Side-chain replacements in a nanobody against phosphoribosyl-ATP pyrophosphatase

The target, phosphoribosyl-ATP pyrophosphatase: MSGAGEEDTFEKLYGIILDRLERRPEGSYTASLADRGMGHVARKVGEEAAELMVAALTGEGVAAEAADLIYHVLVLLAMTGVGLEGLKAELERRMPGAGDVGDGKKS

The starting nanobody: QVQLVESGGGLVQAGDSLRLSCAASGLTFRNLFLGWFRQAPGREREFVASIELKDGDTYGTDSVKGRFAISRDNAKNTMYLQMNSLKPEDTAVYYCAAMRPSFGDFLALYWGQGTQVTVSS

Modelled complex:
């Protein structure tokens, strides 16, 4: 029974985000973001992107700032309904030699 | 080393106001929040309010919404909790905390020693 794969970290994180958006428990940062509204979350995404730029140029804290950015992006995606699967599909569609090559339809 | 020191607790009557202070020193993390939790006897510690140090955004639990306000004085590295229209159910030990969001919830990294607030009916 040990063959069940662990969810990858992004799937685990996205699951936490969805749970908090649905249940809205007190003390939830994710729920608090949603309560402030989509415009607030969008602003946080912009701020975290700027922080990542600074971290990259100074060489300090890059992973932490990238994690902050990715988290807020995932919150925004959940609120729009696109979600992690929508993001994965878009990325795979654009990969060279990957996922879309074998799905061409014959005309 | 991070240190958090609360002050301003005390005994008050229902309907009164009280202001708690939290002096913070040694903060080295970016994107930190400061905030307040409280613990009534026999209950679990619960989140009250927080303020993001970088942009001043504030967050608070529904049970105190409209009655408590969190703020900060950047010049003194001090955070405040203004508590208005106090009720006996607000009786608790109030803890200052330095936090980072733990993707979903606030995660306290450092705690103060707490200050007692008692509201008599």
């Amino acid at each position: 029974m040990s063959g069940a794969g662990e969810e990858d970290t992004f799937e685990k994180l996205y699951g936490i985000i969805l749970d908090r958006l649905e249940r809205r428990p007190e003390g939830s940062y994710t729920a608090s973001l949603a309560d402030r509204g989509m415009g607030h979350v969008a602003r946080k995404v912009g701020e975290e992107a700027a922080e990542l730029m600074v971290a990259a140029l100074t060489g300090e804290g890059v992973a932490a700032e990238a994690a902050d950015l990715i988290y807020h992006v995932l919150v925004l995606l959940a609120m729009t309904g696109v979600g992690l699967e929508g993001l994965k599909a878009e990325l795979e569609r654009r990969m060279p030699g990957a996922g879309d090559v074998g799905d061409g339809k014959k005309s | 080393q991070v240190q958090l020191v609360e002050s301003g607790g005390g005994l008050v009557q229902a309907g009164d106001s009280l202001r708690l202070s939290c002096a913070a020193s040694g903060l080295t993390f970016r994107n930190l929040f400061l905030g307040w939790f409280r613990q009534a006897p026999g209950r679990e510690r619960e989140f009250v309010a927080s303020i993001e140090l970088k942009d001043g955004d504030t967050y608070g639990t529904d049970s105190v919404k409209g009655r408590f306000a969190i703020s900060r004085d950047n010049a003194k590295n001090t955070m405040y909790l203004q508590m208005n229209s106090l009720k006996p159910e607000d009786t608790a030990v109030y803890y200052c905390a330095a936090m980072r969001p733990s993707f979903g919830d606030f995660l306290a990294l450092y705690w103060g020693q707490g200050t007692q607030v008692t509201v008599s009916s």

The site is mostly helical. A target loop, Glu26 to Ser28, leads into Tyr29 and Thr30, near a hydrophobic patch of Leu13, Ile16 and Tyr71. Target His40 and Lys44 lie toward the nanobody's CDR2, while Glu48, Glu65 and Asp68 form an acidic stretch near CDR1. Numbering is sequential along each chain and follows no antibody scheme. All structures and binding effects here come from computation rather than experiment.

The first design is F103V+G104V+F106W, in CDR3. Binder Phe103 rests on target Leu13, Ala67 and Tyr71, Gly104 makes backbone hydrogen bonds with Ser28 through Thr30, and Phe106 lies against Gly27 and Tyr29. The result is a predicted gain and becomes the running best. Val103 only grazes the target, but Val104 adds packing on Ile16 and Arg20, and Trp106 hydrogen-bonds to the Gly27 backbone. These additions may outweigh the lost ring.

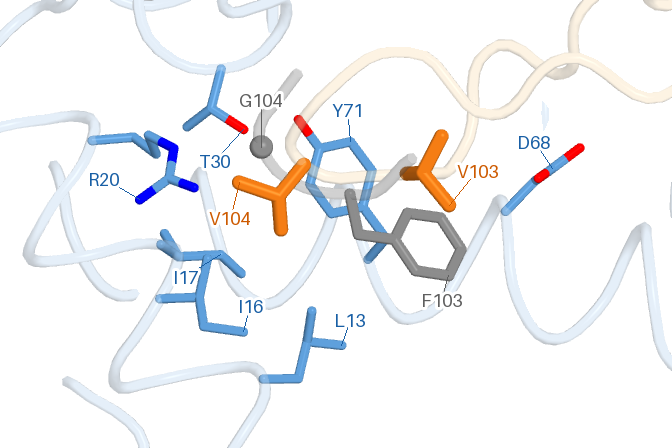
G104V and F103V near target Leu13, Ile16, Arg20 and Tyr71, with old side chains gray, new ones orange and target residues blue. Here and below, any dashes link polar atoms that lie close in one sampled model; the discussion ignores those that don't recur across predictions.

Next comes E52R+S102R+V103G. Binder Glu52 pairs with target Lys44 but sits near Glu47, Ser102 hydrogen-bonds to Asp68, and Val103 brushes Tyr29 and Tyr71. By the model, this design is less likely to bind. Arg52 pairs with Glu47 but now faces Lys44, Arg102 finds no steady partner, and Gly103 offers just a backbone bond to Thr30. The charge reversal seems to trade one repulsion for another while the Asp68 bond is lost.

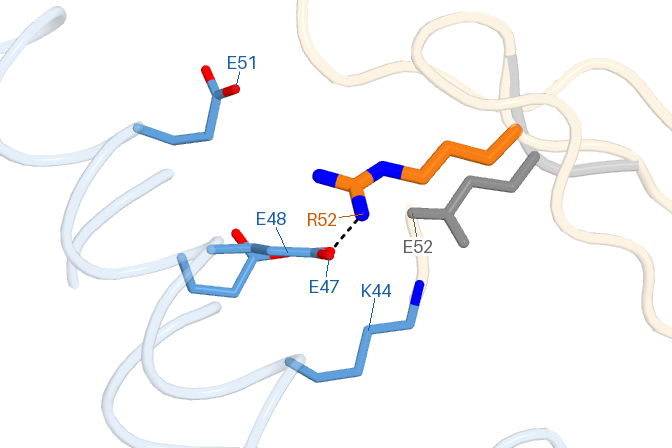
E52R among target Lys44, Glu47, Glu48 and Glu51.

In L32I+D55T+P101R, binder Leu32 has no steady contact, Asp55 pairs with target Arg43 and Lys44 near Glu47, and Pro101 lightly touches Tyr29 and Asp68, among others. The model finds this more likely to bind, and all three replacements are kept. Arg101 packs on Tyr29 and Tyr71 and forms a salt bridge with Asp68, while Ile32 and Thr55 touch little or nothing. Arginine suits an acid flanked by aromatic rings, though its contribution is not isolated.

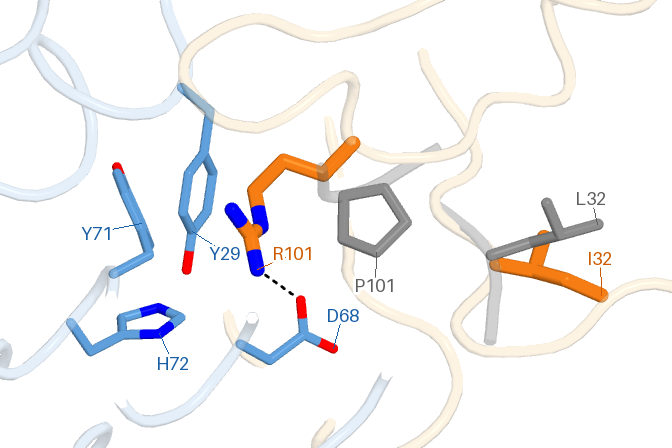
P101R and L32I with target Tyr29, Asp68, Tyr71 and His72, the old binder laid onto the new pose.

Y59M replaces a CDR2 tyrosine that packs on target Tyr29, Ser32, Leu33 and Arg36 and hydrogen-bonds to His40. A large predicted loss follows. Met59 touches Gly27, Tyr29 and Ser32 but misses His40, and CDR3 loses some backbone pairing with the target. The tyrosine probably helps seat the neighboring loop too.

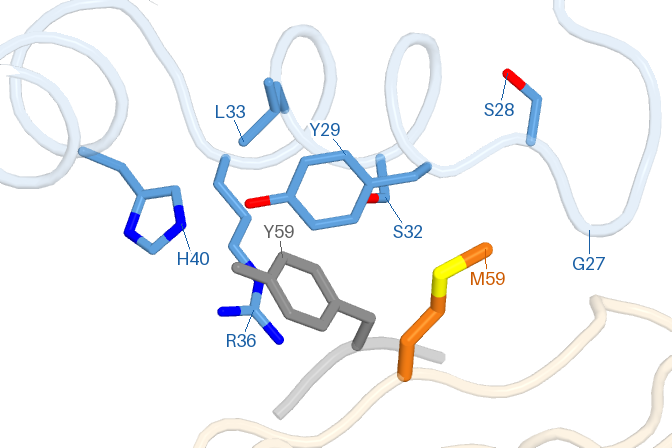
Y59M beside target Gly27, Tyr29, Ser32 and His40.

D57E+R101L changes binder Asp57, which touches target His40 and pairs with Arg43 and Lys44, and Arg101, the partner of Asp68. This design is much less likely to bind, by the model. The longer Glu57 pairs with Arg36 instead, and Leu101 retains only Tyr29. Either disruption of the charge pairs could be responsible.

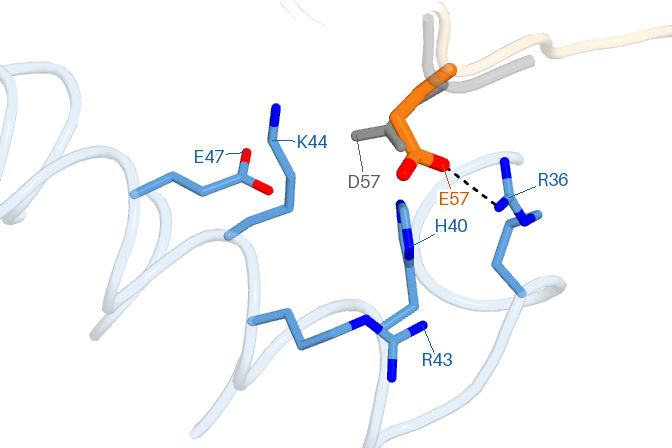
D57E near target Arg36, His40, Arg43 and Lys44.

With N31R+L107V, the binder exchanges Asn31, hydrogen-bonded to target Asp68, and Leu107, which has no steady contact. A predicted gain makes this the running best. Arg31 forms salt bridges with Glu48 and Glu65, and neighboring binder Arg30 picks up Asp68. Val107 stays off the target, so positive charge facing the acids is the likelier explanation.

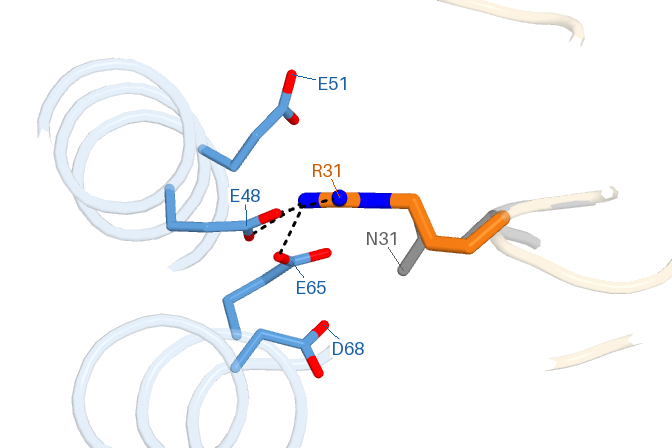
N31R with target Glu48, Glu51, Glu65 and Asp68.

Y59R exchanges the tyrosine lying on target Tyr29, Ser32 and Arg36 and bonded to His40. The predicted loss is large. Arg59 hydrogen-bonds to Ser32 but gives up Tyr29 and His40 and brings its charge close to Arg36. Repulsion probably compounds the missing ring and hydroxyl.

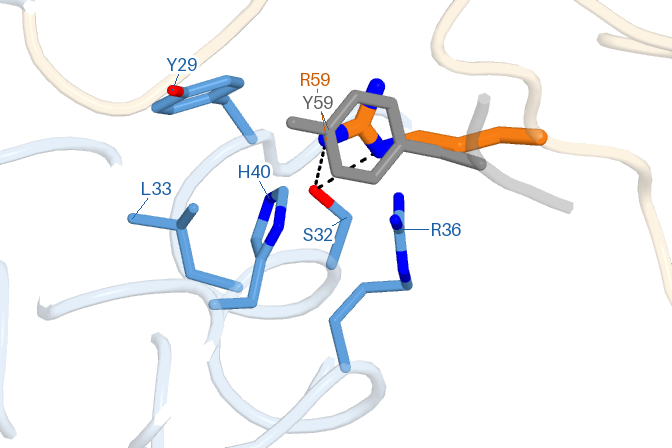
Y59R near target Tyr29, Ser32, Arg36 and His40.

R31I replaces the binder arginine paired with target Glu48 and Glu65. The model rates it less likely to bind. Ile31 makes no steady contact, and binder Arg30 loses its salt bridges as well. This single replacement supports the idea that the acidic stretch favors a long, positive side chain here.

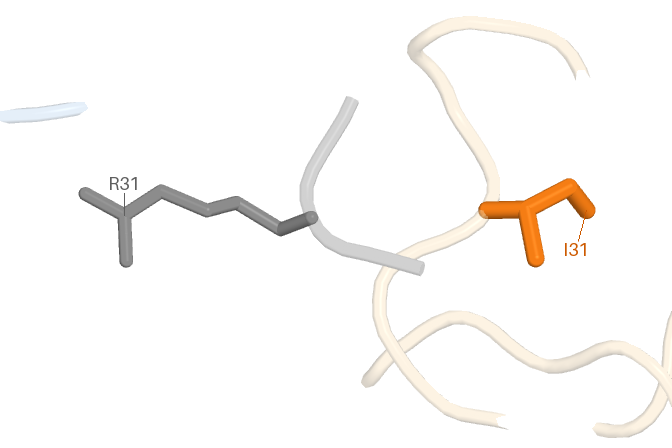
R31I, with the old binder laid onto the new pose and no target residue close enough to draw.

F33V+Y59N+D105H touches all three CDRs. Binder Phe33 and Tyr59 both pack on target Tyr29, Tyr59 also bonds to His40, and Asp105 engages Arg20 and Ser28. The outcome is a large predicted loss. The model cannot place the nanobody reliably, so new contacts cannot be read. Stripping aromatic rings from around Tyr29 is one plausible cause.

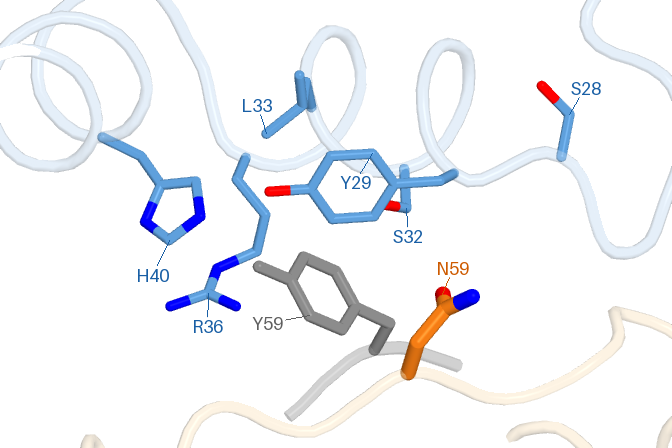
Y59N with target Tyr29, Ser32, Arg36 and His40.

In R101P+V103G, binder Arg101 starts out against target Tyr29, Tyr71 and Asp68, and Val103 against Leu13 and Tyr71. Binding becomes far less likely, by the model. Pro101 keeps only Tyr29, and Gly103 scarcely reaches Tyr71. CDR3 appears to lose both a charge anchor and its cover over the hydrophobic patch.

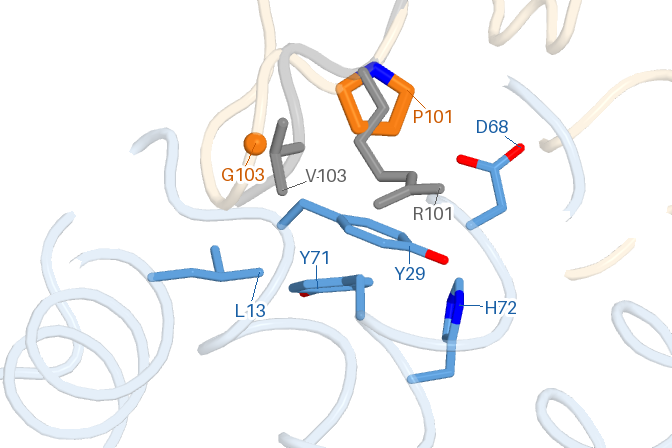
R101P and V103G near target Leu13, Tyr29, Asp68 and Tyr71.

D57L+R101Y replaces binder Asp57, paired with target Arg43 and Lys44, and Arg101, paired with Asp68. Here the model predicts a large loss. No dependable pose emerges, leaving no contacts to explain it, though neither new side chain could form a salt bridge.

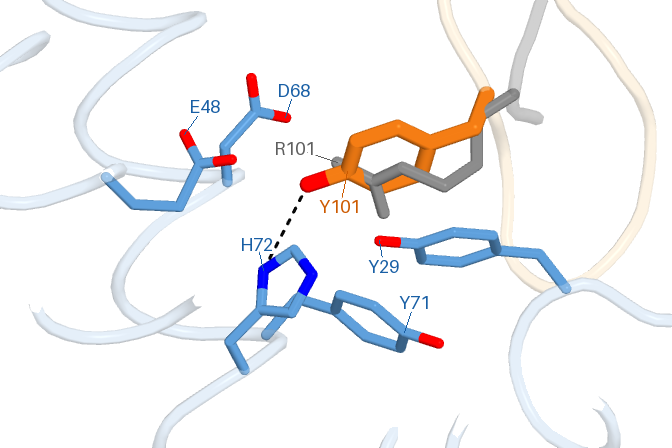
R101Y among target Tyr29, Asp68, Tyr71 and His72.

V103Y changes the binder valine that rests on target Leu13 and Tyr71. It is more likely to bind, by the model, and is carried forward. Tyr103 leaves Leu13 and lies along Ala67, Asp68 and Tyr71. A broad ring with a polar tip plausibly suits this partly hydrophobic, partly charged helix face.

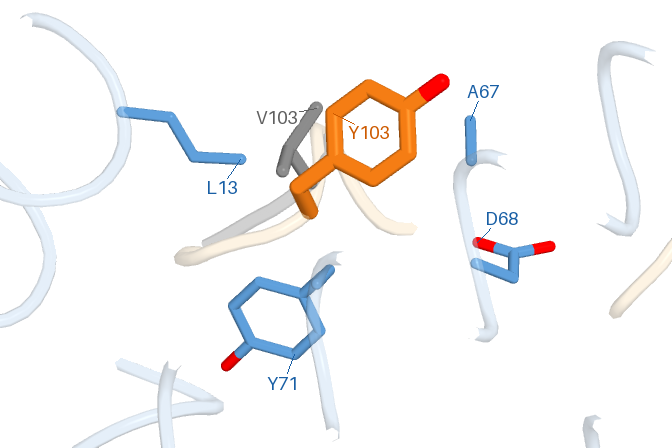
V103Y beside target Leu13, Ala67, Asp68 and Tyr71.

D57K+Y59F alters binder Asp57, now paired with target Lys44, and Tyr59, which spans Tyr29 to His40 and hydrogen-bonds to the latter. This brings a large predicted loss, with no trustworthy placement on the target. Lysine would face Lys44, and phenylalanine lacks the hydroxyl for His40, but the two effects cannot be separated.

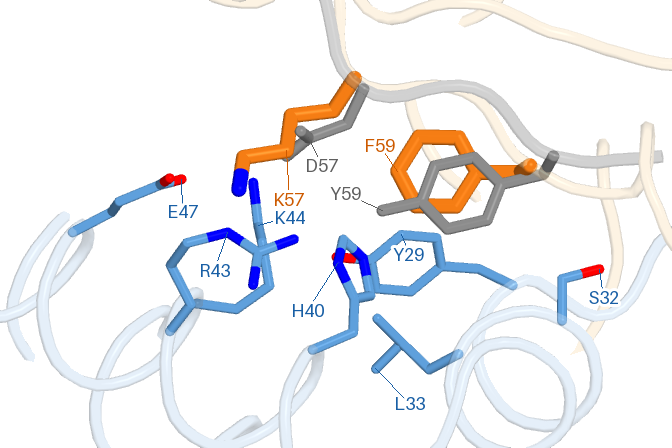
Y59F and D57K near target Tyr29, His40, Arg43 and Lys44, the variant laid onto the earlier design's pose.

R31H+T55M+D57L follows. Binder Arg31 now engages target Glu48, Glu65 and Asp68, Thr55 skims Lys44 and Glu47, and Asp57 contacts His40 and Lys44. The result is a predicted loss. His31 manages a hydrogen bond to Glu65, Met55 packs on Glu47, and Leu57 keeps His40, apparently a poor exchange for salt bridges. Since a pose survives with Leu57, R101Y may have contributed to the earlier collapse.

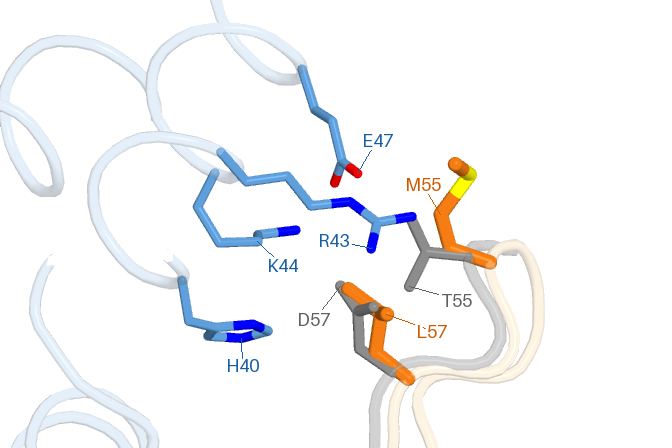
D57L and T55M with target His40, Arg43, Lys44 and Glu47.

Y59W+Y103L+V104I changes binder Tyr59 at target Tyr29 and His40, Tyr103 along Ala67, Asp68 and Tyr71, and Val104 on Ile16, Arg20 and Tyr71. The model makes it much less likely to bind. Trp59 hydrogen-bonds to Ser32 in place of His40, Leu103 shifts to Leu13 and Tyr71, and Ile104 reaches Leu13 with its backbone bonds intact. Losing the tyrosines seems more damaging than enlarging the valine.

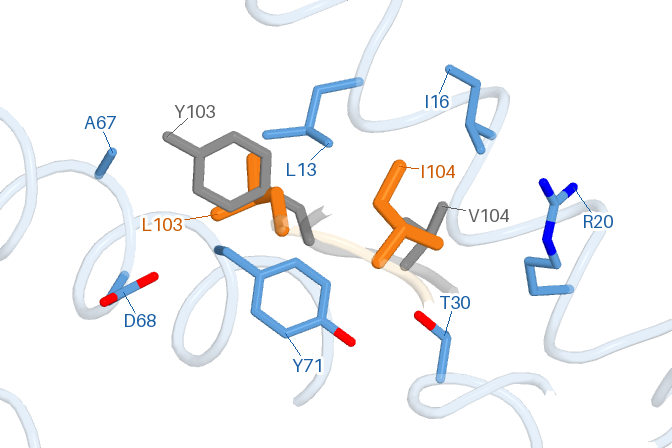
V104I and Y103L near target Leu13, Ile16, Arg20 and Tyr71.

In E52S+Y103W+W106S, binder Glu52 pairs with target Lys44, Tyr103 covers Ala67, Asp68 and Tyr71, and Trp106 lies over Gly27, Ser28, Tyr29 and Ser32. A large loss is predicted. The binding position becomes uncertain, so contacts give no explanation, although serine could replace neither the charge nor the broad indole surface.

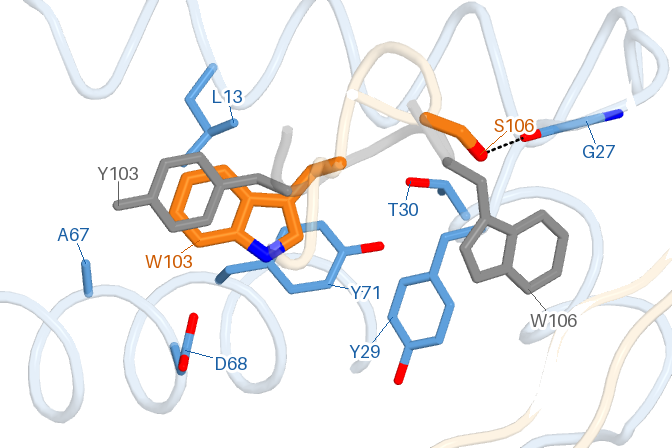
Y103W and W106S with target Gly27, Tyr29, Asp68 and Tyr71.

V104A trims the binder valine that packs on target Ile16, Arg20 and Tyr71 while its backbone pairs with Tyr29 and Thr30. By the model, the design is less likely to bind. Ala104 preserves the backbone pairing but loses the packing, which suggests that the side chain matters in its own right.

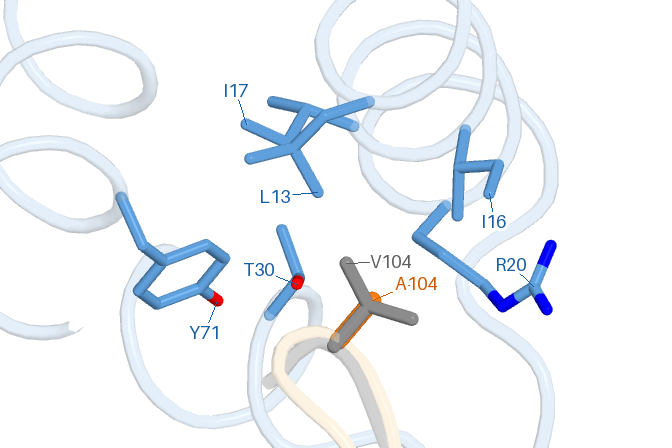
V104A beside target Ile16, Arg20, Thr30 and Tyr71.

The best design overall is the one completed by V103Y: QVQLVESGGGLVQAGDSLRLSCAASGLTFRRIFLGWFRQAPGREREFVASIELKTGDTYGTDSVKGRFAISRDNAKNTMYLQMNSLKPEDTAVYYCAAMRRSYVDWVALYWGQGTQVTVSS

It carries N31R+L32I+D55T+P101R+F103Y+G104V+F106W+L107V. Its interface is confidently modelled, and it is predicted to be far more likely to bind than the start.

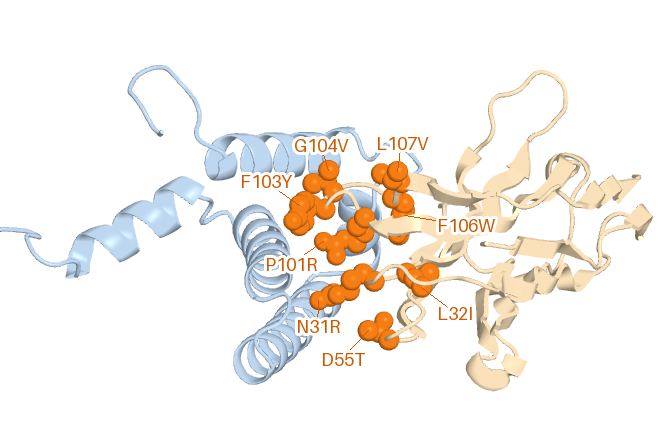
The final complex, with the target pale blue, the binder pale orange and side chains that differ from the start as orange spheres.

For this target, the predictions favor aromatic packing around Tyr29, flanked by matched charges. Binder position 59 wants tyrosine, reaching from target Tyr29 to His40; every design that replaces it suffers a large predicted loss. In CDR3, the model prefers Tyr103 along target Ala67, Asp68 and Tyr71, and a branched hydrophobic residue such as Val104 against Ile16 and Arg20, its backbone paired with Tyr29 and Thr30. Arginines at binder 31 and 101 suit the target's acidic stretch, while acids at 52 and 57 suit Lys44. The evidence for 52, 57 and 101, as for keeping binder Phe33, Asp105 and Trp106, comes only from combined replacements. The predictions argue against neutralizing those salt bridges, shrinking the CDR3 side chains that cover the hydrophobic patch, or placing positive charge next to target Arg36 and Lys44.